The binder, a nanobody, covered a surface formed by a helix, the strands beside it and a neighbouring loop on a Gfo/Idh/MocA family oxidoreductase from unclassified Okeania. The target sequence may represent one domain of that protein.

Target sequence: MTDTLRFGIVGTGWIARVIAQGLVDAKNCALVGVASRSISRAQEFGQQFGDVKGFDSWQDLIAWSGVDAIYIATPTALKEEIAVVAAQQKKHVLVDKPFY

Starting nanobody: QVQLQESGGGLVQAGGSLRLSCAASERTSSLMIFGWFRQGPGKEREFAAAILWGDGSSYYADSVKGRFTISRDNDKNTVYLQMNSLKPDDTAVYYCAAISALRLLLYGFRPEALYWGQGTQVTVSS

This is the structural model for those sequences.
């Protein structure tokens, strides 16, 4: 129903920051949430990009009705698990490929 | 489509320094990410360093942290890789690469989604 695709990011590293900046500058996309195991890191990260809700659990971010799409910027070991859960909950999923 | 031209490669003794340059053909937006990758003899191409053009923030592979510094010059539309304390294991063809933040979002960090230079050879003698 909305004109804007609402993105959540899992992770707060350098790649997550690059993607967040791209989402803020893009038309028809918005960054609405970010998840980190540290709620303070999630909140600090989000404050740099506006009205962005911090989560201390990627599961809670994915389940949130305020998000439509998930960008996964975590270490490789977690990516498949997060992607599967997000897909099961009918969220669009984008996954960061690790550096070589 | 951006075109990338590397320069500055050459032969250097172990412990020495070299500075690579990567000139971009078009004005670089704040959302461009530039990187240096390298491919040693018989090895796969591997990441070395990356920089976000807009704020200059950078990210390094563990194998080069503390020895290599990536930087950029807005006026010359050029990215640099300062390589210090060089070792024989640093011998490789060094490739400059670029991708926009939006293209990274859409396609991921895949080799075919990046724009690549032709490469410049760095040889570190023992």
């Amino acid at each position: 129903m909305t004109d804007t695709l609402r993105f959540g990011i899992v992770g707060t590293g350098w790649i997550a920051r690059v993607i967040a900046q791209g989402l803020v500058d893009a038309k028809n996309c918005a960054l609405v949430g970010v998840a980190s195991r540290s709620i303070s890191r999630a909140q600090e990260f989000g404050q740099q990009f506006g009205d962005v809700k911090g989560f201390d659990s990627w599961q809670d971010l994915i389940a949130w009705s305020g998000v439509d799409a998930i960008y996964i910027a975590t270490p490789t070991a977690l990516k498949e698990e997060i992607a599967v859960v997000a897909a099961q909950q009918k969220k669009h999923v984008l996954v960061d490929k690790p550096f070589y | 489509q951006v075109q990338l031209q590397e320069s500055g490669g050459g032969l250097v003794q172990a412990g020495g320094s070299l500075r690579l340059s990567c000139a971009a053909s078009e004005r670089t937006s704040s959302l461009m990410i530039f990187g240096w990758f390298r491919q040693g003899p018989g090895k796969e191409r591997e990441f070395a360093a990356a920089i976000l053009w807009g704020d200059g923030s950078s990210y390094y592979a563990d194998s080069v942290k503390g020895r290599f510094t990536i930087s950029r010059d807005n006026d010359k539309n050029t990215v640099y890789l300062q390589m210090n304390s060089l070792k024989p294991d640093d011998t490789a063809v060094y490739y400059c690469a670029a991708i926009s933040a939006l293209r990274l979002l859409l396609y991921g960090f895949r080799p075919e989604a990046l724009y690549w230079g032709q490469g410049t050879q760095v040889t570190v003698s023992s």

Residues were numbered sequentially along each chain, without an antibody numbering scheme. In the starting model, the binder's CDR1 lay along the target helix, CDR2 met the target's Trp14, and CDR3 reached the strands and the loop around the target's Phe99. All structures were computed, and the effect of each edit was inferred from the predicted interface rather than measured. Each variant was made from the running best and compared with it.

The edit S58W replaced a CDR2 serine that only grazed the target's Trp14. The variant was neither a better nor a poorer predicted binder and was set aside. Tryptophan made equally little contact, suggesting that its ring had little to reach from this position.

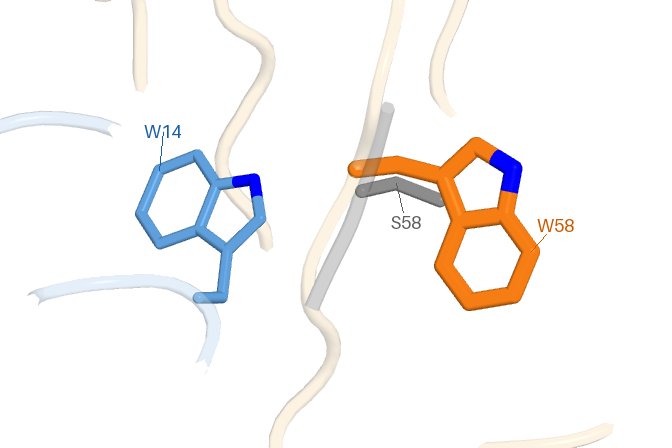
S58W beside the target's Trp14, with the old side chain in gray, the new one in orange and target residues in blue, as in all close-ups. Dashes in these pictures mark polar contacts in a single prediction; only those that persist from model to model count as bonds in the text.

Next door, S57Y removed a serine that hydrogen-bonded to the target's Trp14. This gave a poorer predicted binder, which was dropped. It could not be placed reliably on the target, and tyrosine probably could not reproduce a bond made at the short reach of serine.

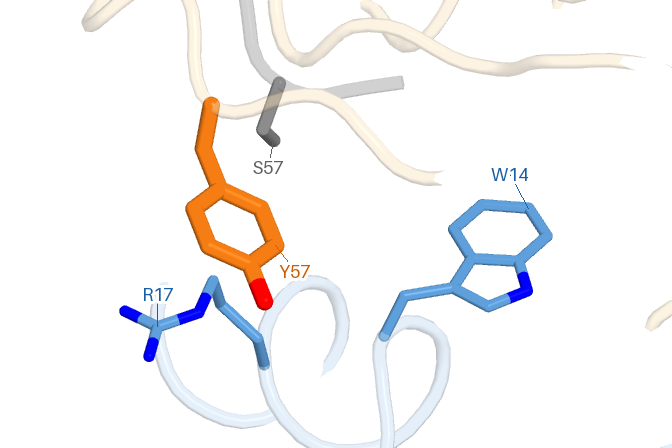
S57Y with the target's Trp14 and Arg17.

In CDR3, L104R put a positive charge in place of a leucine resting on the target's Ile19. The variant was a comparable predicted binder and was not kept. Arginine lay against the target's Val18 and formed a salt bridge with its Asp96. Small contacts appeared elsewhere, while the binder's Leu105 lost the target's Leu94, so gains and losses may have cancelled.

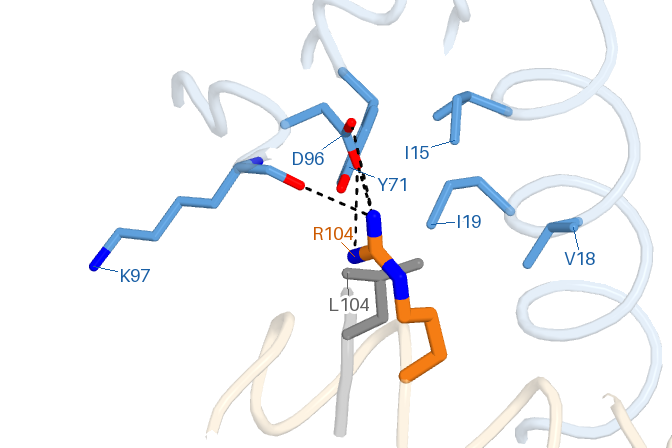
L104R among target residues including Val18, Ile19 and Asp96.

A101L enlarged a CDR3 alanine that brushed the target's Val18, Ile19 and Gly22. A poorer predicted binder resulted, and alanine stayed. With no dependable model of the complex, crowding against the helix was a plausible but unconfirmed cause.

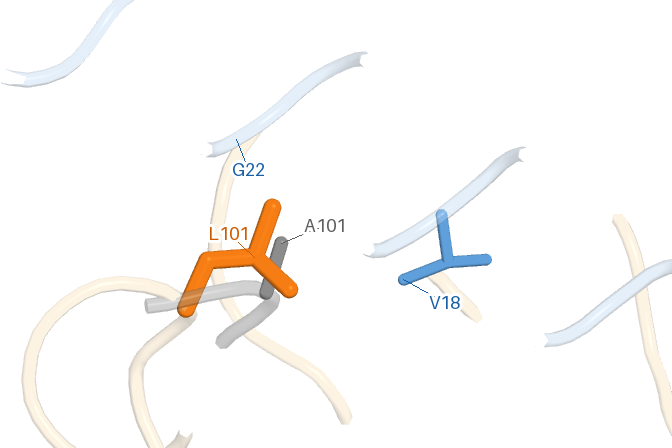
A101L with the target's Val18 and Gly22.

S57P exchanged the serine bonded to the target's Trp14 for proline. The variant was a poorer predicted binder and was discarded. Its placement was uncertain, but proline has neither a hydroxyl nor a backbone NH and restricts the chain, any of which could have disturbed the bonding.

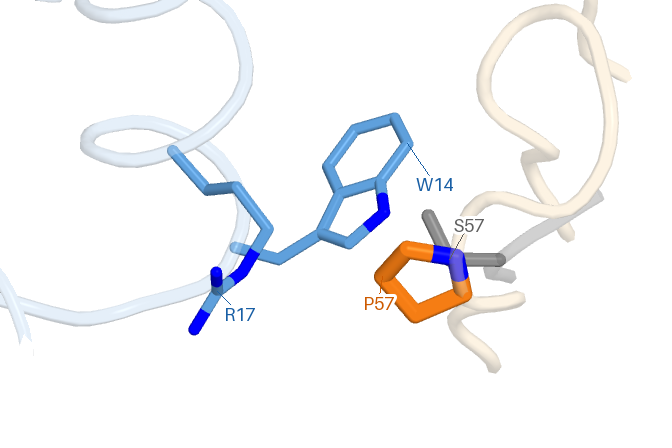
S57P, laid onto the earlier design's pose, with the target's Trp14 and Arg17.

In CDR1, L31T replaced a leucine lying against the target's Gln21 and Asp25. This made a better predicted binder, which became the running best. Threonine retained the Gln21 contact, and the binder's Leu102 gained one with the target's Ala26. A polar side chain probably suited this polar stretch of the helix more than leucine did.

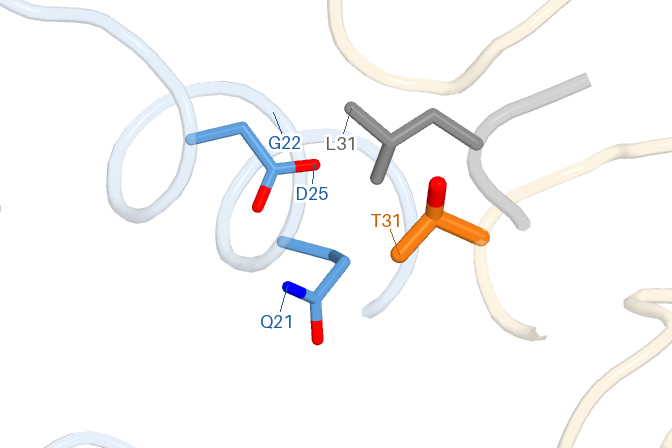
L31T with the target's Gln21, Gly22 and Asp25.

L105Q introduced an amide where a CDR3 leucine touched the target's Gly22 and Leu23 in the running best. The variant was a far poorer predicted binder and was rejected. No convincing complex emerged, presumably because glutamine would have given up water without finding bonding partners in this hydrophobic patch.

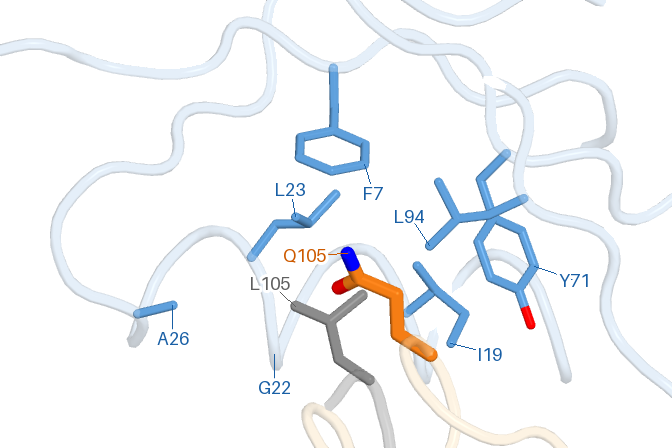
L105Q among target residues including Ile19, Gly22, Leu23 and Leu94.

The CDR2 edit L52E placed an acid where leucine leaned on the target's Arg17. It produced a much poorer predicted binder, so leucine remained. The binding mode was left unresolved. Although arginine can pair with glutamate, the target's Trp14 and Val18 were also close and may have made the site too nonpolar for a charge.

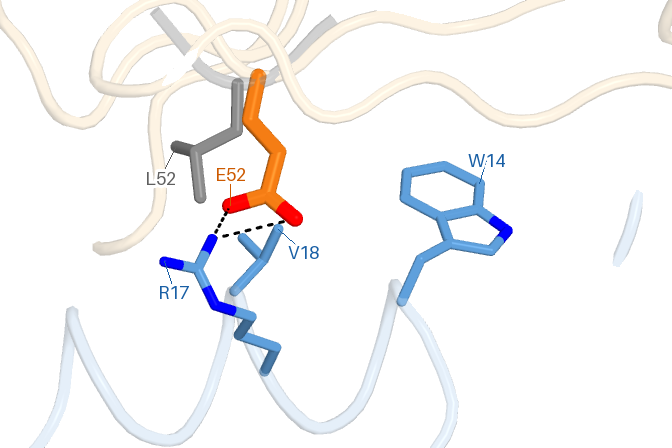
L52E with the target's Trp14, Arg17 and Val18.

A50N altered a CDR2 alanine that sat against the target's Trp14 and Phe99. The outcome was a far poorer predicted binder, which was not retained. The model gave no trustworthy arrangement, and a larger, polar side chain probably fitted badly against the two aromatic rings.

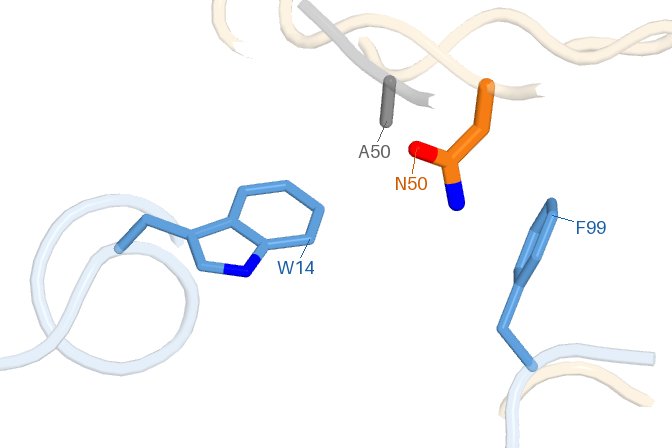
A50N with the target's Trp14 and Phe99.

T31K substituted lysine for the threonine touching the target's Gln21. As a predicted binder the variant was about level with the running best, which kept threonine. Lysine reached Gln21 and formed a salt bridge with the target's Asp25, and the binder's Asp55 paired with the target's Arg17. Such ion pairs may have added little because they competed with water.

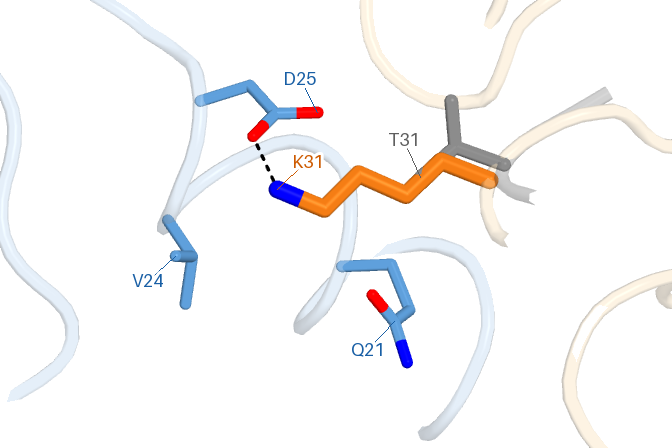
T31K with the target's Gln21, Val24 and Asp25.

L105W installed tryptophan in place of the leucine contacting the target's Gly22 and Leu23. The variant was a far better predicted binder and was carried forward. The indole kept both contacts and also reached the target's Phe7, Ile19, Cys29, Tyr71 and Leu94, apparently filling a hydrophobic pocket between helix and strands. Elsewhere, the binder's Phe37, Tyr59 and Phe109 gained contacts with the target's Phe99, Ile15 and Asp96, respectively.

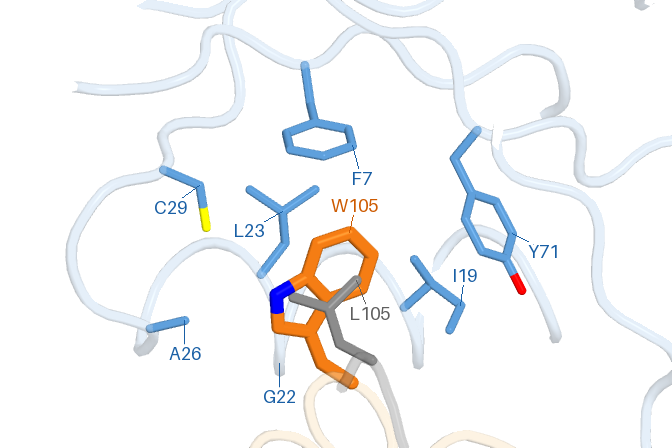
L105W among target residues including Phe7, Leu23, Cys29 and Tyr71.

G108F added a ring at a CDR3 glycine that lightly touched the target's Asp96. This yielded a much poorer predicted binder, and glycine was retained. The variant could not be positioned with confidence. The ring may have lacked room, or the loop may have needed the backbone freedom of glycine.

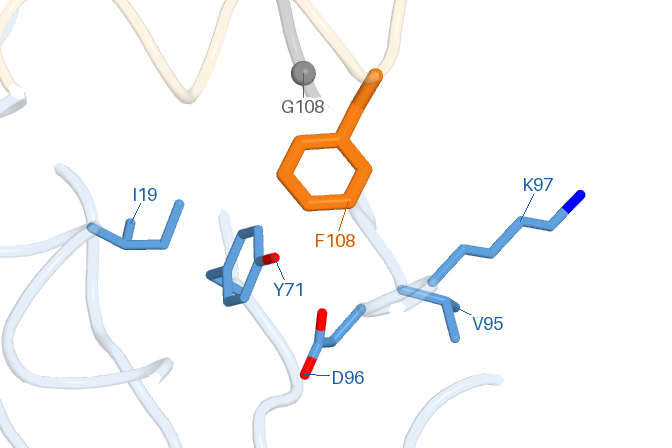
G108F among target residues including Tyr71, Asp96 and Lys97.

T31S trimmed a methyl group from the threonine beside the target's Gln21. The variant was an essentially equivalent predicted binder and was not adopted. Serine made the same contact. Since threonine, lysine and serine fared alike, polarity seemed to matter more here than size.

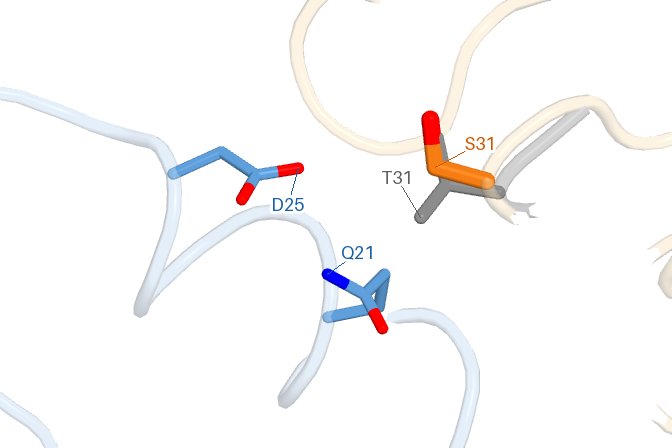
T31S with the target's Gln21 and Asp25.

S57N changed the serine that now hydrogen-bonded to the target's Trp14 through both side chain and backbone. A far poorer predicted binder came of it, and the edit was abandoned. No reliable complex was obtained. Asparagine can form hydrogen bonds, so this result, together with those for tyrosine and proline, pointed to a need for the particular size and geometry of serine.

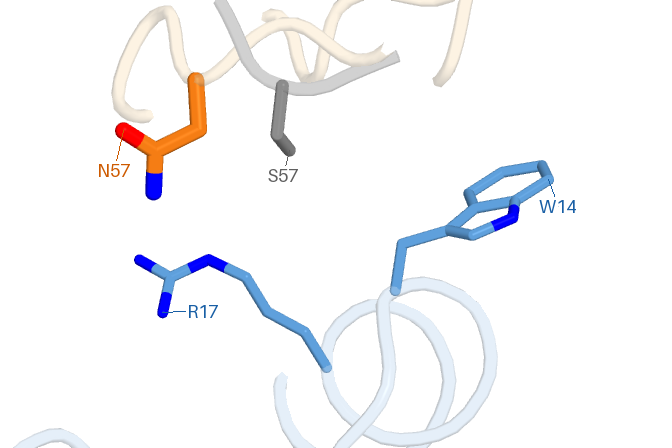
S57N with the target's Trp14 and Arg17.

L52F put an aromatic ring in place of the leucine, which by then rested on the target's Trp14 and Val18. The variant was a better predicted binder and took over as the running best. Phenylalanine preserved those contacts and added the target's Arg17 and Gln21. Its broad nonpolar face probably covered more of the helix, without the cost of burying a charge.

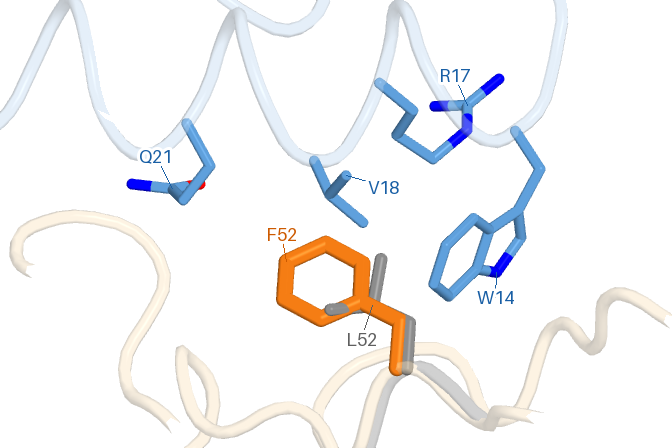
L52F with the target's Trp14, Arg17, Val18 and Gln21.

F109L replaced a CDR3 phenylalanine that contacted the target's Ile15, Ile19 and Asp96 through Phe99, with a backbone hydrogen bond to Asp96. It made a far poorer predicted binder and was dropped. Leucine touched only the target's Trp14 and Ile15, and the nanobody shifted, forming some new contacts but losing others with the target's Val18, Gln21 and Phe99. The ring had apparently anchored the binder between helix and loop.

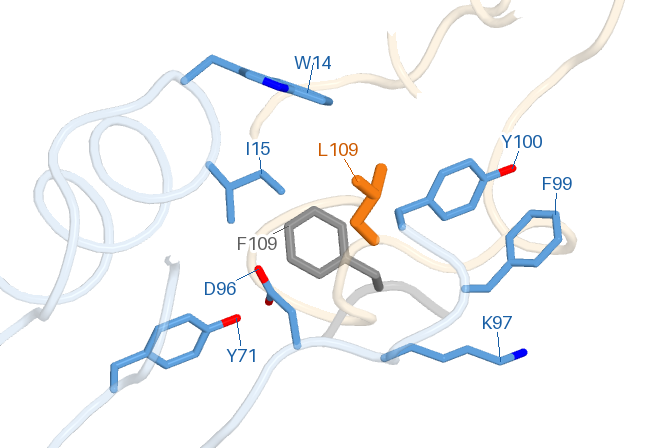
F109L among target residues including Trp14, Ile15, Asp96 and Phe99.

W105F reduced the tryptophan in the pocket lined by the target's Phe7, Ile19, Gly22, Leu23, Cys29, Tyr71 and Leu94. The variant was no better or poorer a predicted binder to any clear degree, and tryptophan stayed. Phenylalanine lost Ile19, Tyr71 and Leu94 but kept the rest and gained the target's Ala26, suggesting that either aromatic ring filled enough of the pocket.

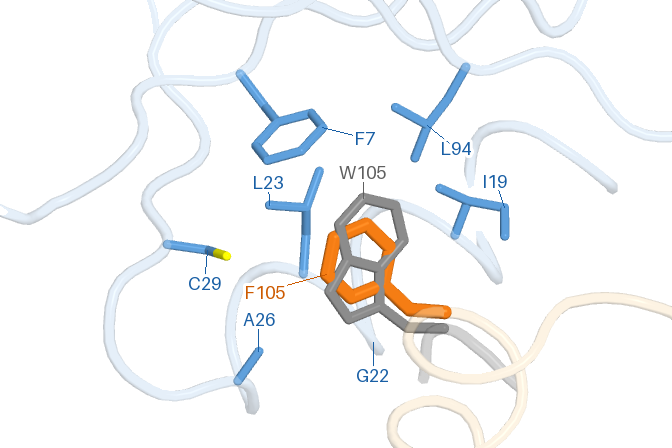
W105F among target residues including Phe7, Leu23, Ala26 and Cys29.

F109I introduced isoleucine for the phenylalanine spanning the target's Ile15, Ile19 and the loop from Asp96 to Phe99. The result was a much poorer predicted binder, which was discarded. Isoleucine reached only the target's Trp14, Ile15 and Asp96, the backbone hydrogen bond disappeared, and the binder again moved, giving up contacts with the target's Gln21. Hydrophobicity alone seemed insufficient without the reach and flat shape of the ring.

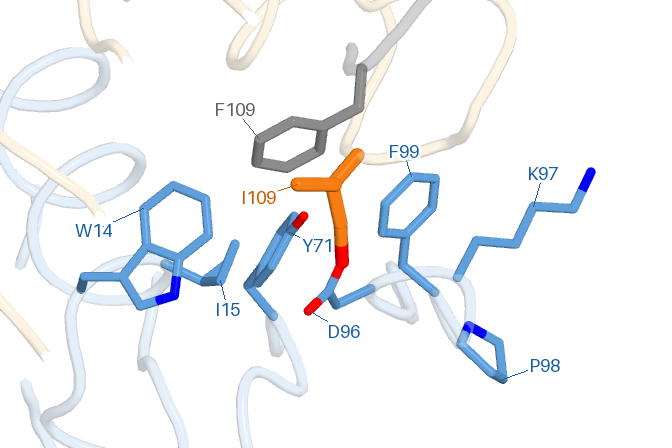
F109I among target residues including Ile15, Asp96, Pro98 and Phe99.

The best design overall combined L31T, L52F and L105W. It was a far better predicted binder than the starting nanobody, and its interface was modelled with confidence.

Final nanobody: QVQLQESGGGLVQAGGSLRLSCAASERTSSTMIFGWFRQGPGKEREFAAAIFWGDGSSYYADSVKGRFTISRDNDKNTVYLQMNSLKPDDTAVYYCAAISALRLWLYGFRPEALYWGQGTQVTVSS

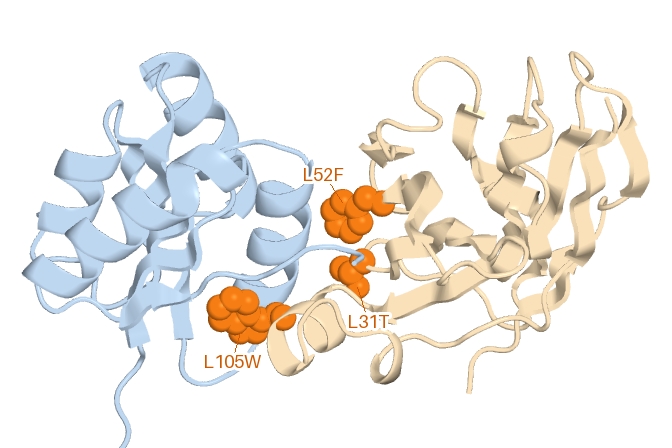
The final complex, with the target in pale blue, the binder in pale orange and the side chains that differ from the start as orange spheres.

On this target, the predictions favored aromatic side chains at three binder positions: tryptophan or phenylalanine at 105, in the pocket around the target's Phe7 and Leu23; phenylalanine at 109, between the target helix and the Asp96 to Phe99 loop; and phenylalanine at 52, over the target's Trp14, Arg17, Val18 and Gln21. They also favored keeping the binder's Ser57 for its hydrogen bonds to the target's Trp14, keeping Ala50, Ala101 and Gly108 small, and placing a polar residue at 31 beside the target's Gln21. They disfavored polar or charged substitutions at binder positions 50, 52 and 105, and aliphatic replacements at 109. Added bulk at 58 and new salt bridges from 31 or 104 brought no predicted benefit.